Tuning a minibinder against ribosomal protein bS18

The target was bS18, a protein of the bacterial small ribosomal subunit: MREFEGEGRGFGGSERGGRRRAKSLPADQFIDYKDAEFLKKFVTEQGRMLPQRLTGASAMQQREIKRAVRRARVLGLLP

The starting design was a minibinder of 80 residues: SRLAEEYLRRIEAAGSAPPGEREYLEDQIEEEAFLELRRRGRPEAIRVIQEFIRALDSLPPEVRPSLLRILPFLIDVFLQ

Modelled complex:
């Protein structure tokens, strides 16, 4: 039986769907400033915050991620 | 304390600001408060945080969310 192509799996990993763009974040995604591995997905190698279009975040989530990234940097958890 | 009163006044002003400016001001206050409380030492930070906690009941409902956004971060860092 062939695996279904999932539009919800478009980025950073194996693609099963017809989409290759950034996957939308779940609406209830927990955003934790102490979770540096999670936050690294939303900043460039230069440390800039990715634009909302590329993060797949809602406007509210984008603000939460931005705040979490700022907090992580203040605490030395991100460069 | 005088430090806590100063931050609470700034938090009230931020809570009354337009939404875009509110987040910017809250972030600024949060960072400045963290750095200053770290500089002053944990005992002083705890006292100031306790004043913030007590202030939650007396803040206007429209301003209270701004303190609620900042306070858990300071508690996690200094009181945990």
């Amino acid at each position: 039986m062939r695996e279904f192509e999932g539009e919800g799996r478009g980025f950073g990993g194996s693609e099963r769907g017809g989409r290759r763009r950034a996957k939308s974040l779940p609406a209830d995604q927990f955003i934790d400033y102490k979770d540096a591995e999670f936050l690294k997905k939303f900043v460039t190698e230069q440390g800039r915050m990715l634009p909302q279009r590329l993060t797949g975040a809602s406007a509210m989530q984008q603000r939460e991620i931005k705040r979490a990234v700022r907090r992580a940097r203040v605490l030395g958890l991100l460069p | 304390s005088r430090l806590a009163e100063e931050y609470l006044r700034r938090i009230e002003a931020a809570g009354s600001a337009p939404p875009g400016e509110r987040e910017y001001l809250e972030d600024q206050i949060e960072e400045e408060a963290f750095l200053e409380l770290r500089r002053r030492g944990r005992p002083e930070a705890i006292r100031v945080i306790q004043e913030f906690i007590r202030a939650l009941d007396s803040l206007p409902p429209e301003v209270r969310p701004s303190l609620l956004r900042i306070l858990p971060f300071l508690i996690d860092v200094f009181l945990q």

The site on the target was strongly basic. Its helical part presented R63, R67, R70 and R71 beside the hydrophobic V74 and L75, while Y33 and K34 lay in a loop. From helix 2 of the binder, E23, E26, D27 and E30 formed salt bridges with those arginines in that order, and E31 and F34 lay against the hydrophobic patch. Helix 4 contributed R69, F73 and D76.

All structures and outcomes here were computed, with nothing measured in a laboratory. Each step made a mutation in the parent, the best design up to that point.

Step 1 was D76->M, and this binder was computed to bind less favorably than the parent. From helix 4, the aspartate had made a hydrogen bond to target Y33 and a salt bridge with K34. The variant could not be placed reliably, but methionine is suited to neither interaction, which probably explains the loss.

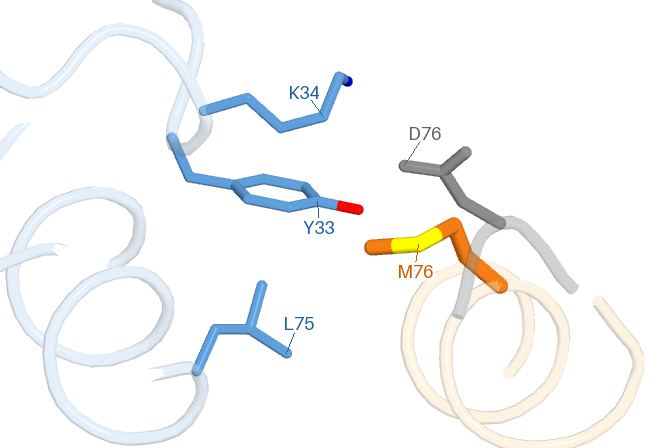
Binder mutation D76->M, with the old side chain in gray, the new one in orange, and target Y33, K34 and L75 in blue. Throughout, dashed lines are the polar contacts of just the one model drawn; the text counts only contacts that most of the models share.

After I70->Y in step 2, the binder was predicted to bind far more loosely. This helix 4 isoleucine had only grazed target R71, and the variant gave no dependable complex, so the contacts do not explain the result. The larger tyrosine may have disturbed the binder's own packing.

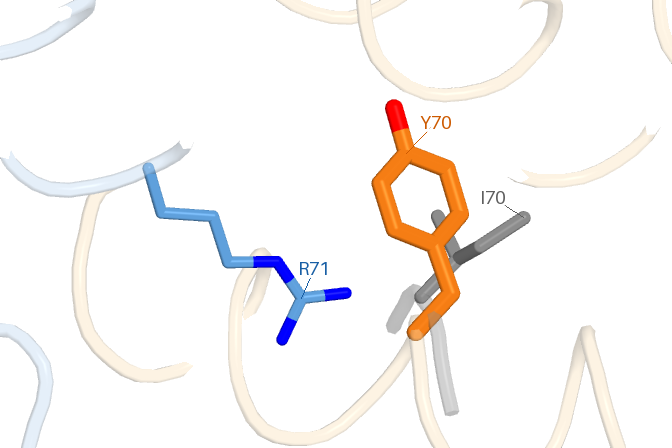
Binder mutation I70->Y beside target R71.

In step 3, E23->L left the modelled binder about as sticky toward the target as before. This helix 2 position traded its salt bridge with target R63 for nonpolar contact with M60. Elsewhere, binder D27 shifted its packing from target R70 to R67, binder E30 gained a salt bridge with R70, and binder F73 reached V74, while binder E31 and F34 lost their packing against V74 and L75, respectively. Gains and losses apparently cancelled, and the mutation was not kept.

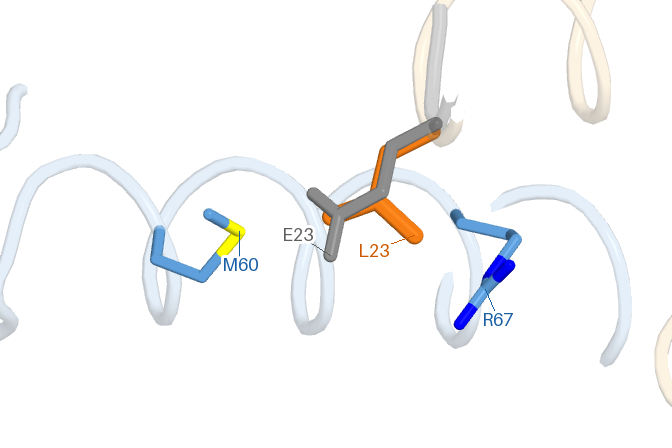
Binder mutation E23->L with target M60 and R67, the old binder laid onto the new pose.

The F73->M variant of step 4 was expected to bind less avidly than the parent. The phenylalanine on helix 4 had nestled against target Y33, R71 and L75. Methionine is also hydrophobic, yet no convincing complex emerged, suggesting that a flexible chain could not replace the flat ring.

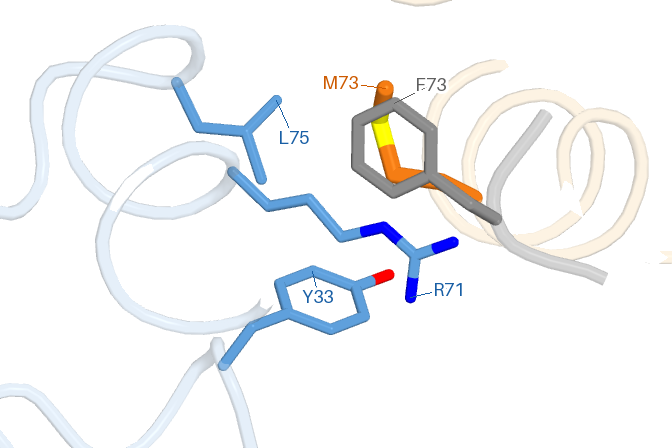
Binder mutation F73->M among target Y33, R71 and L75.

Step 5 tried F73->A, and its computed binding compared very unfavorably with the parent's. The variant's placement was uncertain, but a lone methyl group would presumably leave empty most of the space that the ring had filled between target Y33, R71 and L75.

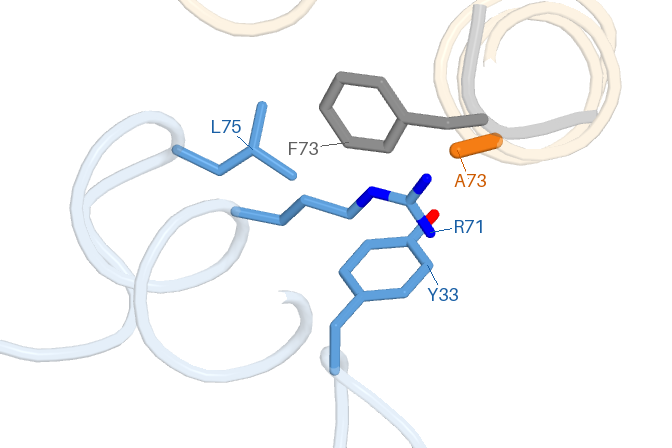
Binder mutation F73->A among target Y33, R71 and L75.

After E30->L in step 6, the binder was predicted to hold the target much more loosely. The glutamate on helix 2 had both lain along target R71 and formed a salt bridge with it. Leucine offers nonpolar surface but no charge, and the lack of a reliable complex suggested that packing alone was insufficient.

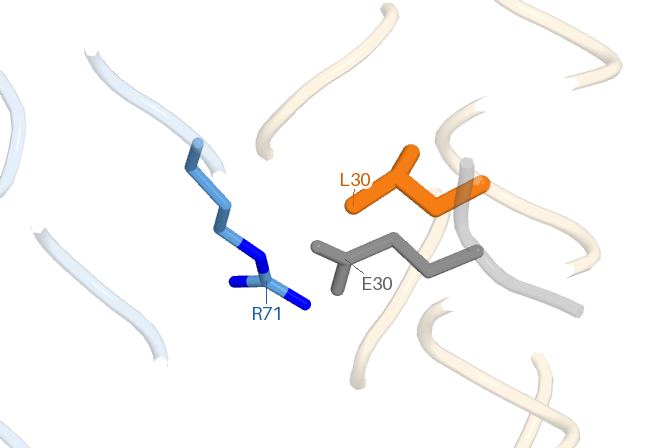
Binder mutation E30->L beside target R71.

In step 7, F73->D made the modelled binder far less sticky, with no trustworthy bound arrangement. Aspartate might in principle pair with target R71, but it cannot cover Y33 and L75 as the ring had, and burying a charge there was probably costly.

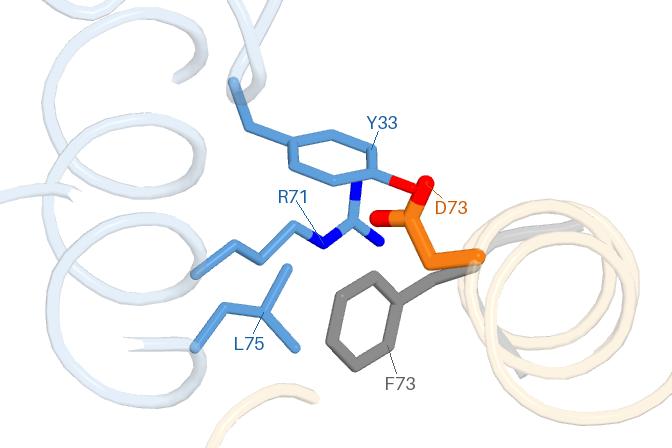
Binder mutation F73->D with target Y33, R71 and L75, the variant laid onto the parent's pose.

The E30->D variant of step 8 was expected to bind far less avidly than the parent. Aspartate kept the negative charge but was shorter by a methylene group. Its contacts could not be established, though a reasonable inference is that pairing with target R71 required glutamate's reach.

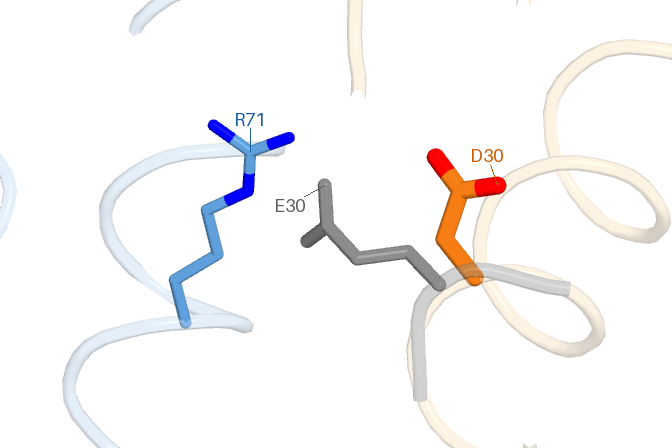
Binder mutation E30->D beside target R71.

Step 9 introduced E30->Q, and this binder was computed to bind much less favorably than the parent. Glutamine has nearly the shape of glutamate and can form hydrogen bonds, but it cannot make a salt bridge with target R71. No dependable complex was found, so length without charge also seemed inadequate.

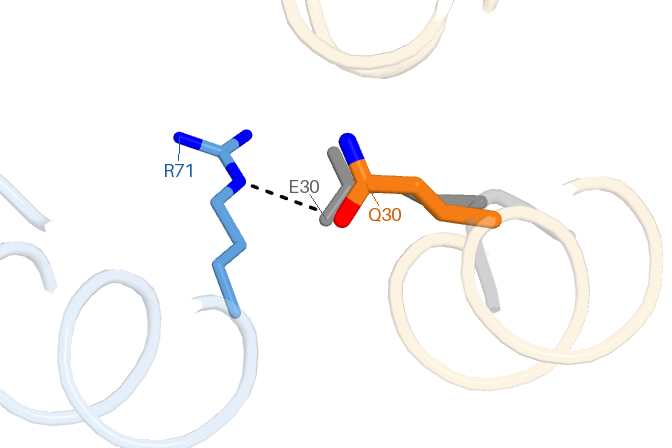
Binder mutation E30->Q beside target R71.

After E30->Y in step 10, the binder was predicted to bind far more loosely. An aromatic ring can stack against arginine, but no reliable structure showed this happening with target R71. The tyrosine removed the charge and added bulk, either of which may have hurt.

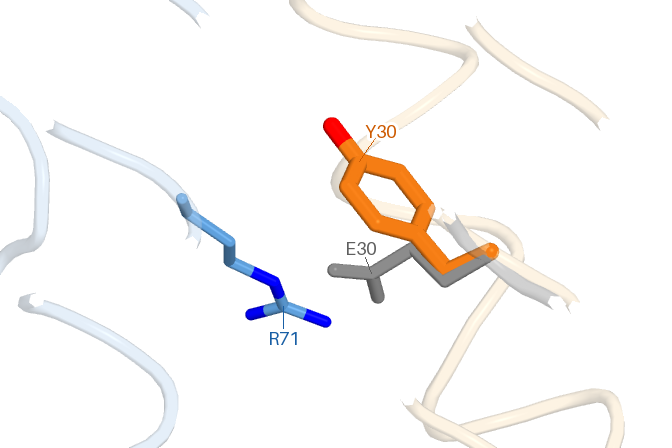
Binder mutation E30->Y with target R71, the variant laid onto the parent's pose.

In step 11, E23->D made the modelled binder stickier toward the target. Glutamate had formed a salt bridge with target R63 alone, whereas aspartate paired with both R63 and R67. The shorter side chain perhaps held its charge in a better place between the arginines, so the same shortening that was costly at binder position 30 helped here. This variant became the parent.

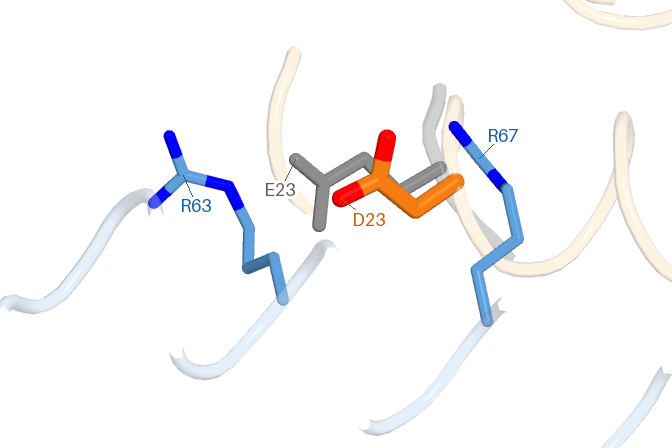
Binder mutation E23->D with target R63 and R67.

The E31->A variant of step 12 was expected to bind less avidly than this new parent. There, E31 on helix 2 had formed a salt bridge with target R70 and rested against V74. Alanine scarcely reached either, which plausibly accounted for the loss, and the glutamate stayed.

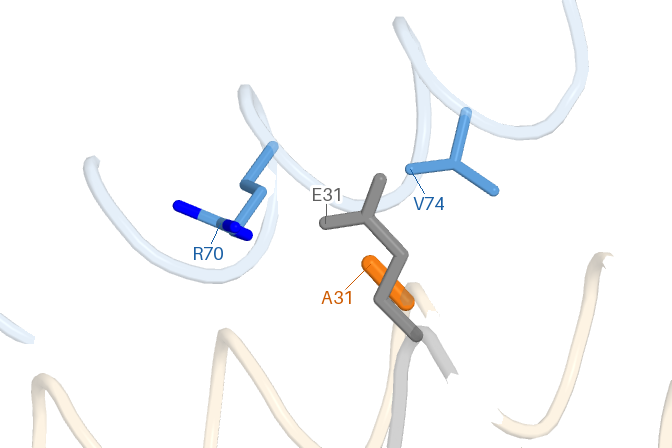
Binder mutation E31->A with target R70 and V74.

Step 13 repeated E30->L, now alongside D23, and computed binding was again far less favorable than the parent's. The salt bridge with target R71 was no longer possible, and the binder could not be positioned with confidence. The gain at position 23 apparently could not compensate.

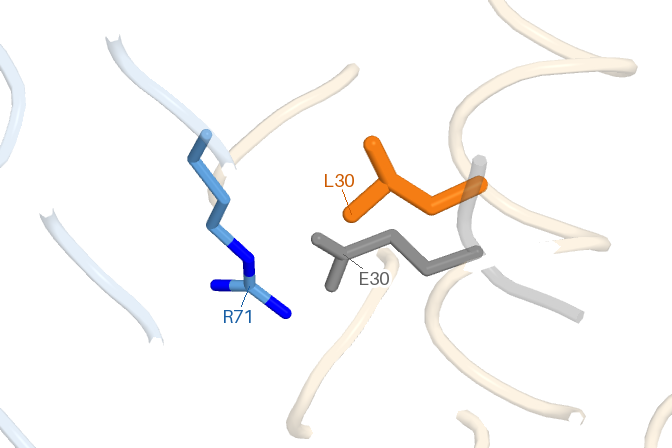
Binder mutation E30->L beside target R71.

After R69->V in step 14, the binder was predicted to bind tighter. The arginine on helix 4 had held a positive charge close to target R67. Valine instead packed against R67, and the backbone hydrogen bond to target R71 remained. Replacing charge repulsion with a compact nonpolar contact was the probable benefit. The design carrying D23 and V69 became the parent.

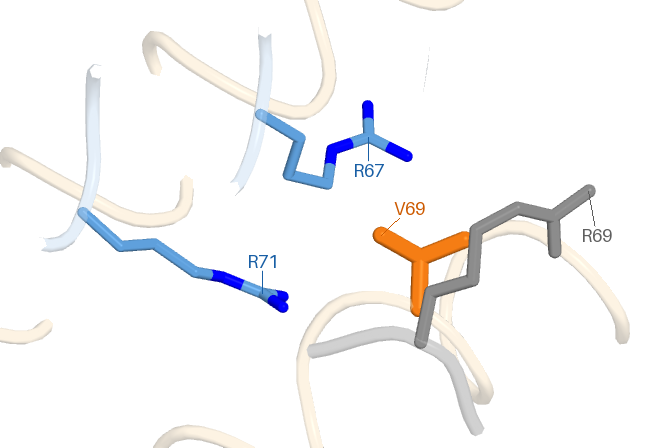
Binder mutation R69->V with target R67 and R71.

In step 15, E30->F made the modelled binder far less sticky than that parent, and no credible complex resulted. Like the other uncharged replacements at this position, phenylalanine could not reproduce the salt bridge with target R71, and its hydrophobic surface seemed no substitute.

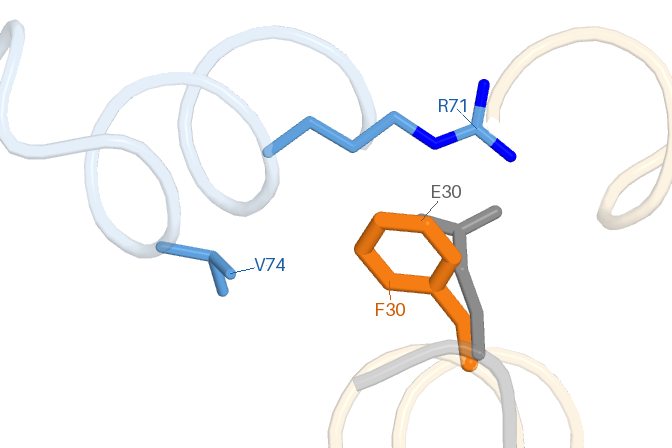
Binder mutation E30->F with target R71 and V74.

Step 16 returned to E31->A, and this variant was expected to bind about as well as the parent. As in step 12, the salt bridge with target R70 and the packing against V74 dwindled to glancing contact, so these contacts do not explain the different outcome. With V69 present, the interface may have tolerated the loss better. The mutation was not carried forward.

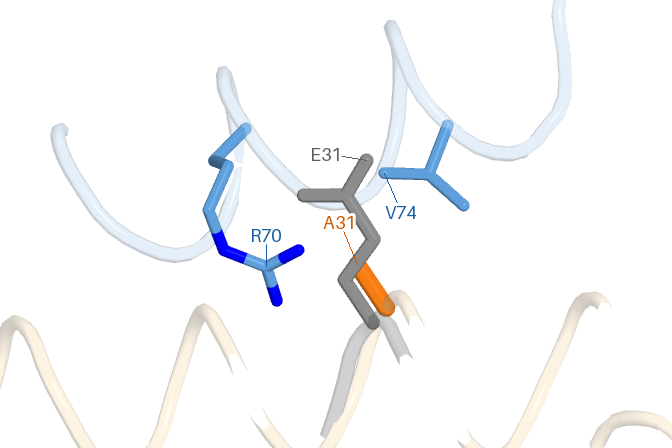
Binder mutation E31->A with target R70 and V74.

The best design overall carried E23->D and R69->V, had a confidently modelled interface, and was predicted to bind far better than the start: SRLAEEYLRRIEAAGSAPPGERDYLEDQIEEEAFLELRRRGRPEAIRVIQEFIRALDSLPPEVRPSLLVILPFLIDVFLQ

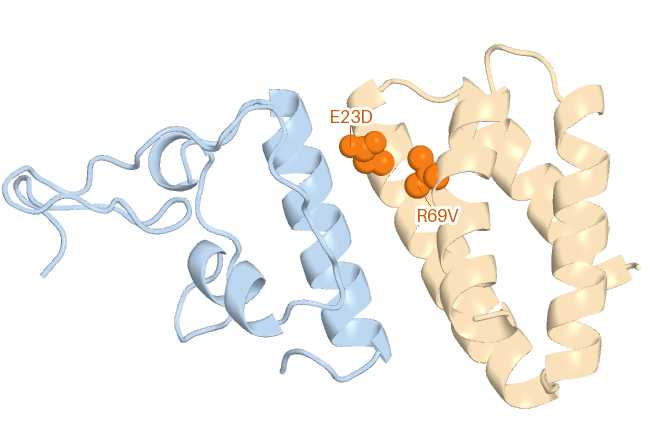
The final complex, with the target in pale blue, the binder in pale orange, and the side chains from E23->D and R69->V as orange spheres.

For this target, the predictions favored an acidic helix laid along the arginines, with hydrophobic residues beside it. The clearest requirements on the binder were glutamate at 30, with both the charge and the reach for target R71, and phenylalanine at 73, against target Y33, R71 and L75. Aspartate was preferred at 23, near target R63 and R67, and at 76, facing target Y33 and K34. Position 69 did better with a small hydrophobic valine, while glutamate at 31 mattered in only one of two backgrounds.

Other binder residues made contacts in the final model but were never varied: E26 and D27 paired with target R67, F34 covered V74 and L75, and V77 touched L75. The predictions argued against shortening or neutralizing binder E30, giving up the ring of F73, replacing D76 with methionine, putting a bulky tyrosine at 70, or setting a positive charge beside target R67.